Q: The target is a thiol-disulfide isomerase/thioredoxin from Microbulbifer.

Target sequence: MARESLTAILRVALLWLVAATSGCDSGTESLTDIDGNKIETDGRVLLVNYWAEWCAPCREEIPELNRFAREAEGVLVLGVNYDQLPAEATRKQIKKLGIEFPVLSADPAARWGQARPTVLPSTFVIGVDDRWRATLVGPQTEKSLHATVASLSAEGG

Starting nanobody: QVQLQQSGGGLVQAGGSLRLSCAASGRTSSIHVTGWFRQAPGKEREFVGGIYVSNDYTTYADSVRGRFTISRDDAKATVYLQMNSLKPEDTAVYYCATRINGPGFDSPENYDIWGQGTQVTVSS

This is the structural model for those sequences.
């Protein structure tokens, strides 16, 4: 009676402990675009660009980001709407701004242990190991993005 | 521990020019953005223009676009506001600011560090 009661308590405690540790596995899941499609990162460097429709420097850099996204090898450009608008409103802004790279459904900053950027535009640089390497503050050009990615290769990343 | 030292300014006739300086000291590597603001008597502080330190990208309020230019000297950790074709309406105390902690580049409440202000007076 006492041994069976103690064994039951230990089994319950173990199940709770496992469940609790499983519940801490948040934020490491696959990335999803605003249409609900899974983003295949495929071991690429990620450039995660935070933008807003009201942000003039953000709007001005979009053509440069589009060109880079089309031409760069081993790199994936992803957008994040800073205002975290509903999907339909975000799609409208994507069309208006001419964004050609995938836009994420939610802010992914916590995945990399980062706070949401405080200055727009900002671009997270994520290594092939899925680790945050840098935050580029301010508008970027195709040239500056190539230089950034090249510097990651020199540093093993 | 960043400090901003302003200089320049003064009295000028309409149509004239002035150059304001904003020299940073301390941990200047933490500076990402420098903004220029102005405050006329009885008015709220308004955005004039700003510069991103990393790539020298500049932006301006519509009221000064084409007349004012922001530039930076990295070796001196100094940002300049070149003001041309000055008008009496440009009369104000001019402030530089840095250590932005919010997304609005043109919002004074998003800046933590301010210069002491420089009076600019444009006579008609």
């Amino acid at each position: 009676m006492a041994r069976e009661s103690l064994t039951a308590i230990l089994r319950v405690a173990l199940l709770w402990l496992v469940a609790a540790t499983s519940g801490c596995d948040s934020g490491t899941e696959s990335l999803t675009d605003i249409d609900g499609n899974k983003i295949e990162t495929d071991g690429r460097v990620l450039l995660v660009n935070y933008w807003a429709e009201w942000c003039a420097p953000c709007r001005e850099e979009i053509p440069e980001l589009n060109r880079f996204a089309r031409e760069a090898e081993g790199v994936l450009v992803l957008g994040v709407n800073y205002d975290q608008l509903p999907a339909e409103a975000t799609r409208k802004q994507i069309k208006k701004l001419g964004i050609e790279f995938p836009v994420l459904s939610a802010d992914p900053a916590a995945r990399w242990g980062q706070a949401r950027p405080t200055v727009l535009p900002s671009t997270f640089v994520i290594g092939v190991d899925d680790r945050w390497r840098a935050t580029l503050v301010g508008p970027q050009t195709e040239k500056s993005l190539h230089a950034t990615v090249a510097s990651l290769s020199a540093e093993g990343g | 521990q960043v400090q901003l030292q302003q200089s320049g300014g003064g009295l000028v006739q309409a149509g004239g020019s002035l150059r304001l300086s904003c020299a940073a000291s301390g941990r200047t590597s933490s500076i990402h953005v420098t903004g220029w603001f102005r405050q006329a008597p009885g008015k709220e502080r308004e955005f004039v223009g700003g510069i991103y330190v990393s790539n020298d990208y500049t932006t301006y309020a519509d009221s000064v676009r084409g007349r004012f230019t922001i530039s930076r000297d990295d070796a001196k950790a100094t940002v300049y506001l070149q003001m041309n074709s000055l008008k009496p309406e440009d009369t104000a105390v001019y402030y530089c600011a840095t250590r932005i902690n919010g997304p609005g580049f043109d919002s004074p409440e998003n800046y933590d560090i301010w210069g002491q202000g420089t009076q600019v007076t444009v006579s008609s």

A: Every structure and binding outcome here is a prediction from computed models of the pair, not a measurement.

Q: Numbering the nanobody sequentially, what does Y52N + S54T + Y57H + I100R do?

A: In CDR2, Y52 lies against target P57, L120 and V137 through P139, and hydrogen-bonds to the L120 backbone. S54 bonds to the target's V137 backbone, while Y57 bonds to E60 and touches P57 and P139. I100, in CDR3, meets target V119. The variant is predicted to be severely damaging, with no reliable binding position. Shrinking two rings that cover target prolines may contribute, but no swap can be singled out.

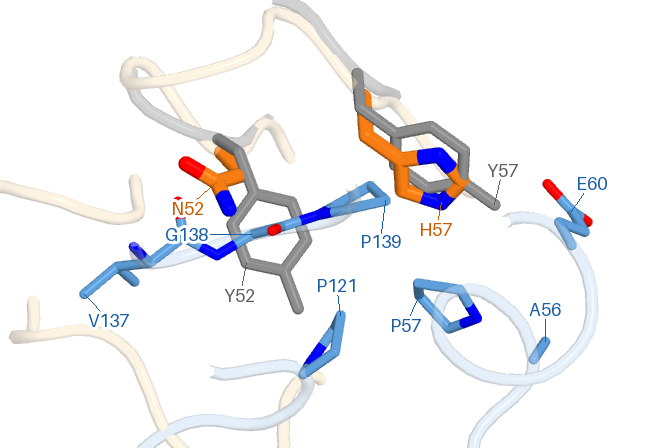
Y52N and Y57H are overlaid on the starting pose near P57, E60 and P139, with old side chains gray, new ones orange and target residues blue. In every panel, a dashed line is a polar contact in that particular model; the text follows the consensus of the predictions, so the two can differ.

Q: What about N55T alone?

A: N55, in CDR2, hydrogen-bonds to the backbone of target P139. The prediction is that this swap is damaging, and the model cannot place the nanobody with confidence. Threonine is shorter and branched, so it may fail to make that bond.

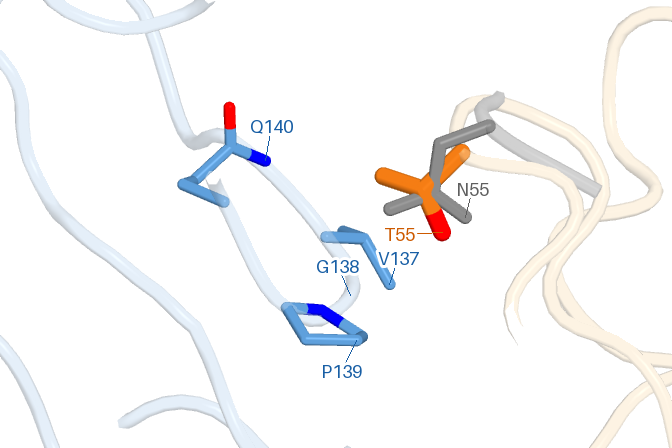
N55T is shown near target V137 through Q140.

Q: And N55F + P103S?

A: Along with N55 and its backbone bond, this replaces CDR3's P103, which nestles against target W54, Y82 and L120. The pair is predicted to be highly damaging, and the pose becomes uncertain. Phenylalanine cannot make the bond and serine offers little to a hydrophobic pocket, so either could be responsible.

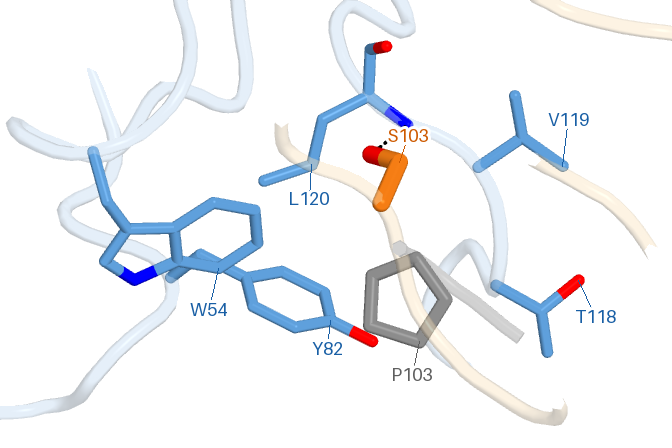
P103S appears with target W54, Y82 and L120.

Q: How does Y52F fare?

A: It removes the hydroxyl with which Y52 bonds to the target's L120 backbone. This is predicted to be advantageous, and the variant becomes the current lead. F52 retains target P57, G138 and P139 but leaves L120 and V137. The binder's S54 moves its backbone bond from V137 to P139, S54 and N55 settle against G138 and P139, and Y57 loses its bond to E60. CDR2 seems to reseat itself, though these trades do not clearly explain the gain.

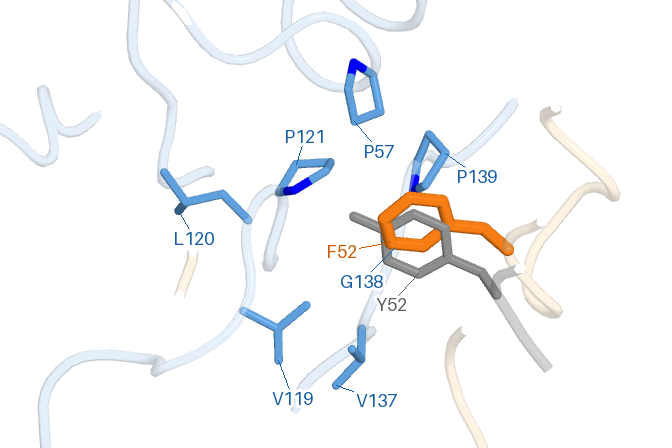
Y52F is drawn among target P57, L120, G138 and P139.

Q: What if the current lead takes N101D?

A: N101, in CDR3, only grazes target T118. A heavily damaging effect is predicted, with no dependable pose. So light a contact explains little, although the new charge may be poorly accommodated in these surroundings.

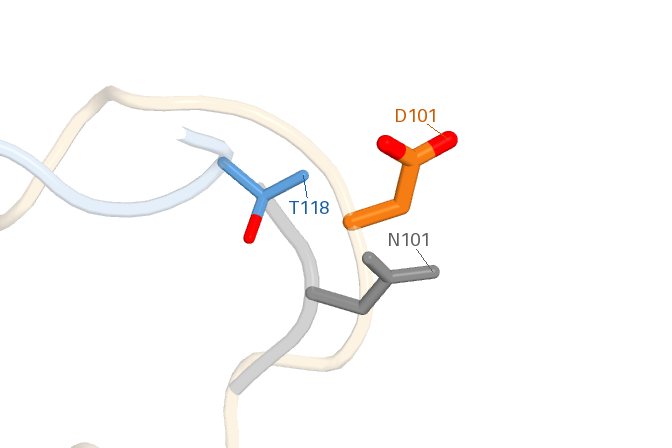
N101D is shown beside target T118.

Q: What happens with H32Q + F52Y + R99L + N101D?

A: CDR1's H32 rests on target V137, and F52 on P57, G138 and P139. In CDR3, R99 has no stable partner and N101 brushes target T118. Together the swaps are predicted to be advantageous, and all four enter the current lead.

Q32 and L99 both pack against target V119, and D101 presses on T118 and hydrogen-bonds to it. Y52 regains its bond to the L120 backbone, S54 returns to the V137 backbone, and Y57 and T59 both bond to target E60. Leucine plausibly suits a valine neighbor better than arginine does. No swap can take sole credit, but the effect of N101D evidently depends on its company.

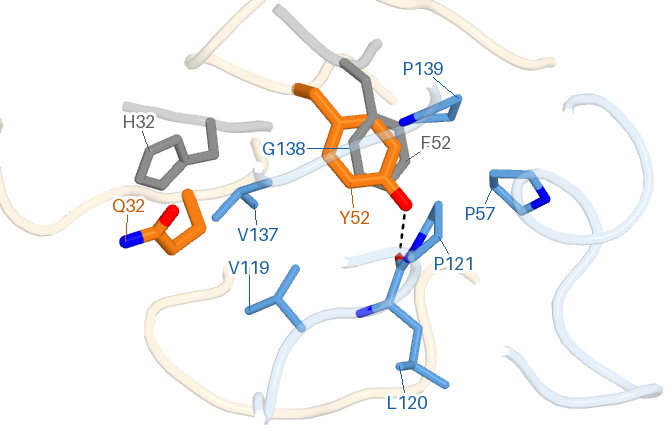
F52Y and H32Q appear near target P57, V119, L120 and V137.

Q: What does N110D do?

A: N110 lies in CDR3 and has no lasting contact with the target. The swap is predicted to be advantageous and joins the current lead. D110 makes no lasting contact either, so the interface offers no explanation. An effect on loop shape or overall charge is possible.

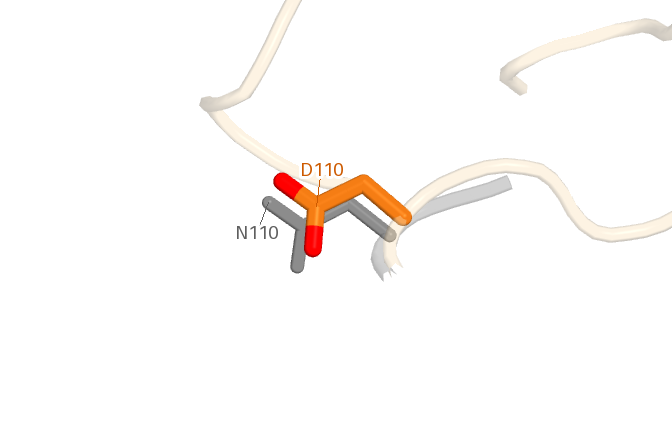
N110D is shown with no target residue near enough to draw.

Q: How about Y57L?

A: Y57 hydrogen-bonds to target E60 and leans on P139. Leucine here is predicted to be very damaging, leaving no trustworthy pose. Aromatic rings pack well against proline, and a shorter, branched side chain may be a poor substitute for that flat face.

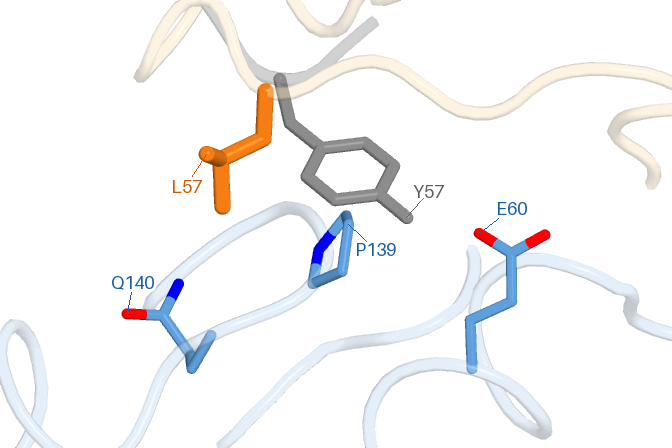
Y57L is drawn with target E60, P139 and Q140.

Q: And Q32Y + Y57R + D101T + F105V?

A: Q32 touches target V119, Y57 spans E60 and P139, D101 bonds to T118, and CDR3's F105 rests on P57. The combination is predicted to be severely damaging.

Y32 reaches target T118 and V119, R57 touches P139 and bonds to its backbone, and V105 stays on P57. The binder's R65 even gains a salt bridge with E60. But T101 merely skims T118, the binder's G102 loses its backbone bond to that residue, and P103 trades packing on L120 for a backbone bond. A loosened CDR3 may outweigh the additions, though the swaps cannot be separated.

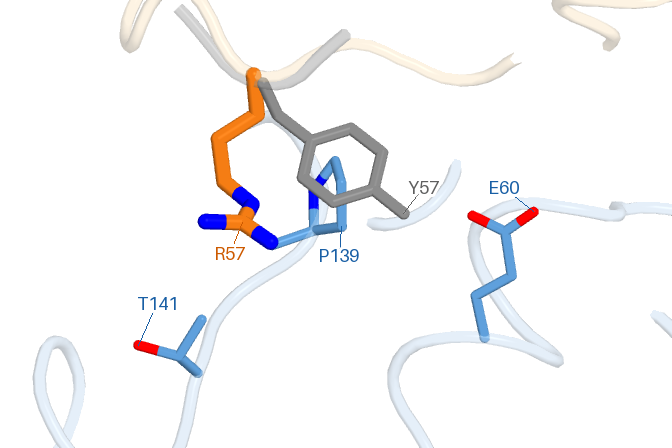
Y57R appears beside target E60, P139 and T141.

Q: What comes of L99F?

A: L99 sits against target V119. The larger side chain is predicted to be damaging. F99 makes only glancing contact with T118 and V119, and although the binder's Y52 now reaches V119, D101 loses its bond to T118. The ring probably fits this spot poorly and disturbs its neighbors.

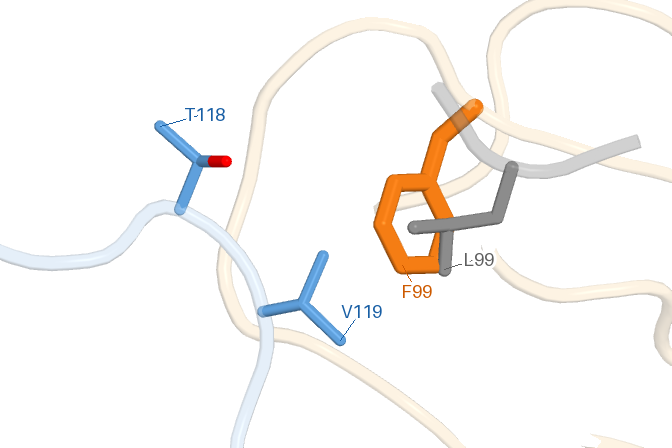
L99F is shown with target T118 and V119.

Q: How does Q32T + I100L compare?

A: Q32 packs on target V119, which I100 only just reaches. The pair is predicted to be tolerated, with essentially no change, so the current lead stands. T32 keeps the V119 contact and L100 has no steady partner, while the binder's L99 slips off V119 and Y52 off L120. Both swapped positions appear to allow some variety.

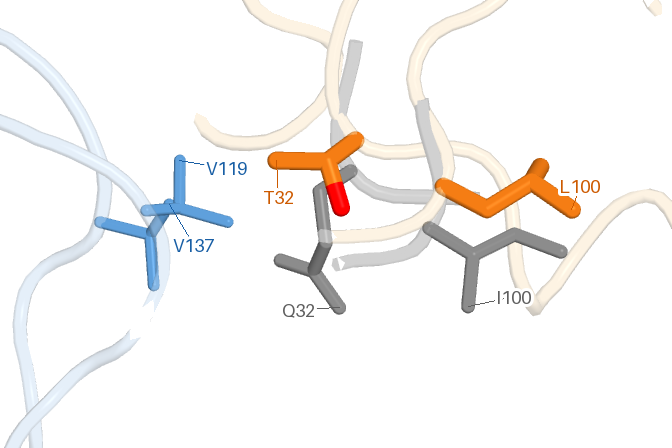
Q32T and I100L are drawn near target V119 and V137.

Q: What about N55F + Y57L?

A: Both original residues engage target P139, N55 through a backbone bond and Y57 through packing, and Y57 also bonds to E60. The predicted effect is strongly damaging, and no pose is convincing. Y57L does similar harm alone, so the part played by N55F is unclear.

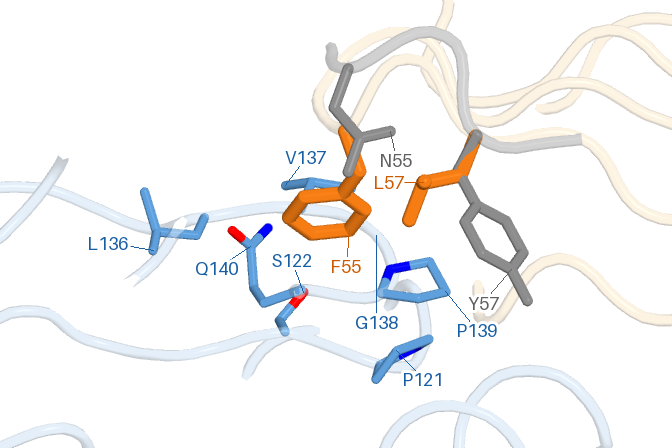
N55F and Y57L are overlaid on the current lead's pose near target V137 through Q140.

Q: And Q32Y + Y52F + D101N + P103A?

A: Q32 meets target V119, Y52 lies across P57, L120, P121 and V137 through P139 while bonding to the L120 backbone, D101 bonds to T118, and P103 contacts W54, Y82 and L120. This variant is predicted to be greatly damaging.

Y32 adds target V137, but F52 keeps only P57, G138 and P139, and N101 hardly reaches T118. A103 gains a backbone bond to T118 yet packs only on Y82. Several weakened contacts probably add up. Y52F is favorable in the starting background, so it cannot simply be blamed here.

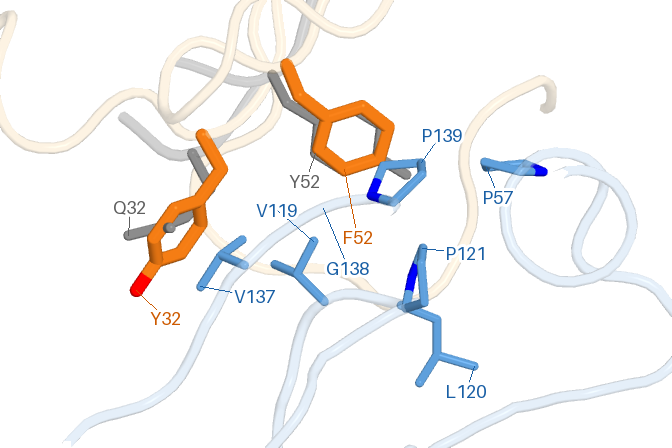
Y52F and Q32Y appear among target P57, V119, V137 and P139.

Q: What does Y57F + T59M do?

A: Both CDR2 residues hydrogen-bond to target E60, and Y57 also touches P139. The two swaps are predicted to be advantageous and pass into the current lead. F57 packs against E60 and P139, and M59 stretches over A56, P57 and E60 on the target's helix, though the binder's Y52 loses its packing on L120. Broader nonpolar contact may be worth more than bonds to a glutamate that water can also satisfy. Set beside Y57L, this suggests that the ring matters more than the hydroxyl, although neither swap is assessed alone.

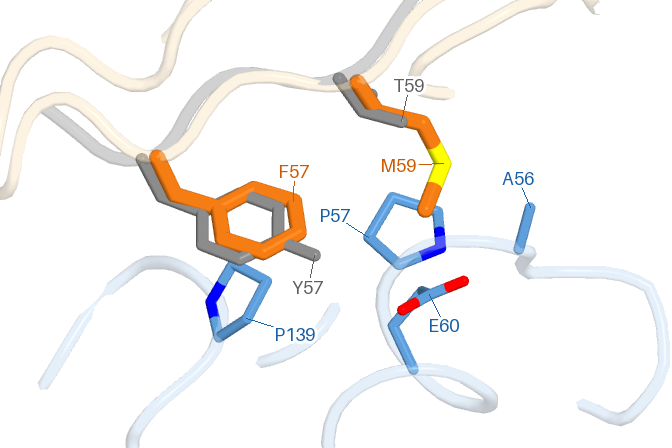
Y57F and T59M are shown against target A56, P57, E60 and P139.

Q: And Y52W?

A: Y52 covers target P57, G138 and P139 and bonds to the L120 backbone. Tryptophan is predicted to be damaging. W52 keeps that packing and adds V137 but lacks the bond, while the binder's L99 and D101 lose their packing on V119 and T118. Since phenylalanine can do without the bond, bulk that displaces CDR3 is the likelier cause.

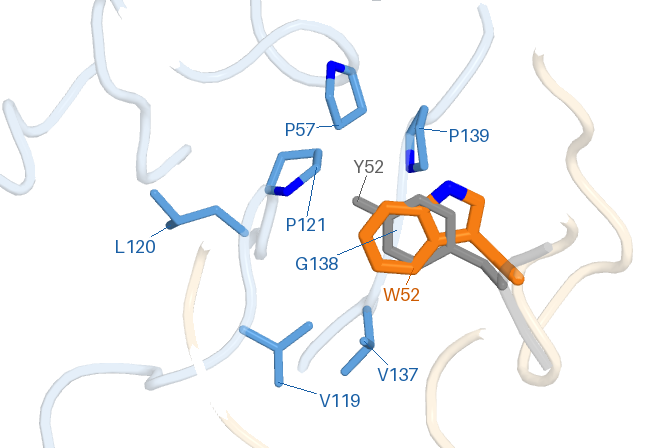
Y52W is drawn among target P57, L120, V137 and P139.

Q: Which design comes out best overall?

A: The current lead, which differs from the start by H32Q + Y57F + T59M + R99L + N101D + N110D. It is predicted to bind far better, with a confidently modeled interface.

Its sequence is: QVQLQQSGGGLVQAGGSLRLSCAASGRTSSIQVTGWFRQAPGKEREFVGGIYVSNDFTMYADSVRGRFTISRDDAKATVYLQMNSLKPEDTAVYYCATLIDGPGFDSPEDYDIWGQGTQVTVSS

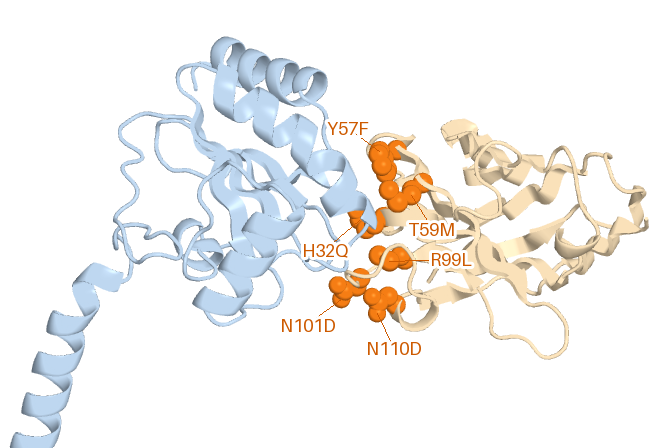
The whole final complex shows the target in pale blue and the binder in pale orange, with side chains changed from the start as orange spheres.

Q: What does this target want from a binder?

A: The predictions favor six-membered aromatic rings at binder positions 52 and 57, against target P57, G138 and P139, with methionine at 59 accompanying F57 over the helix at A56, P57 and E60. They also favor small polar side chains, S54 and N55, bonding to the target backbone at V137 and P139.

In CDR3, the preferred arrangement has L99 on target V119, D101 and the G102 backbone bonding to T118, P103 against W54, Y82 and L120, and F105 on P57. D101 is favored only alongside Q32, Y52 and L99, and D110 helps without steady contact. Positions 32 and 100 look more forgiving.

The predictions argue against tryptophan at 52, threonine at 55, leucine at 57 and phenylalanine at 99. They also suggest caution about replacing P103, though it changes only together with other swaps.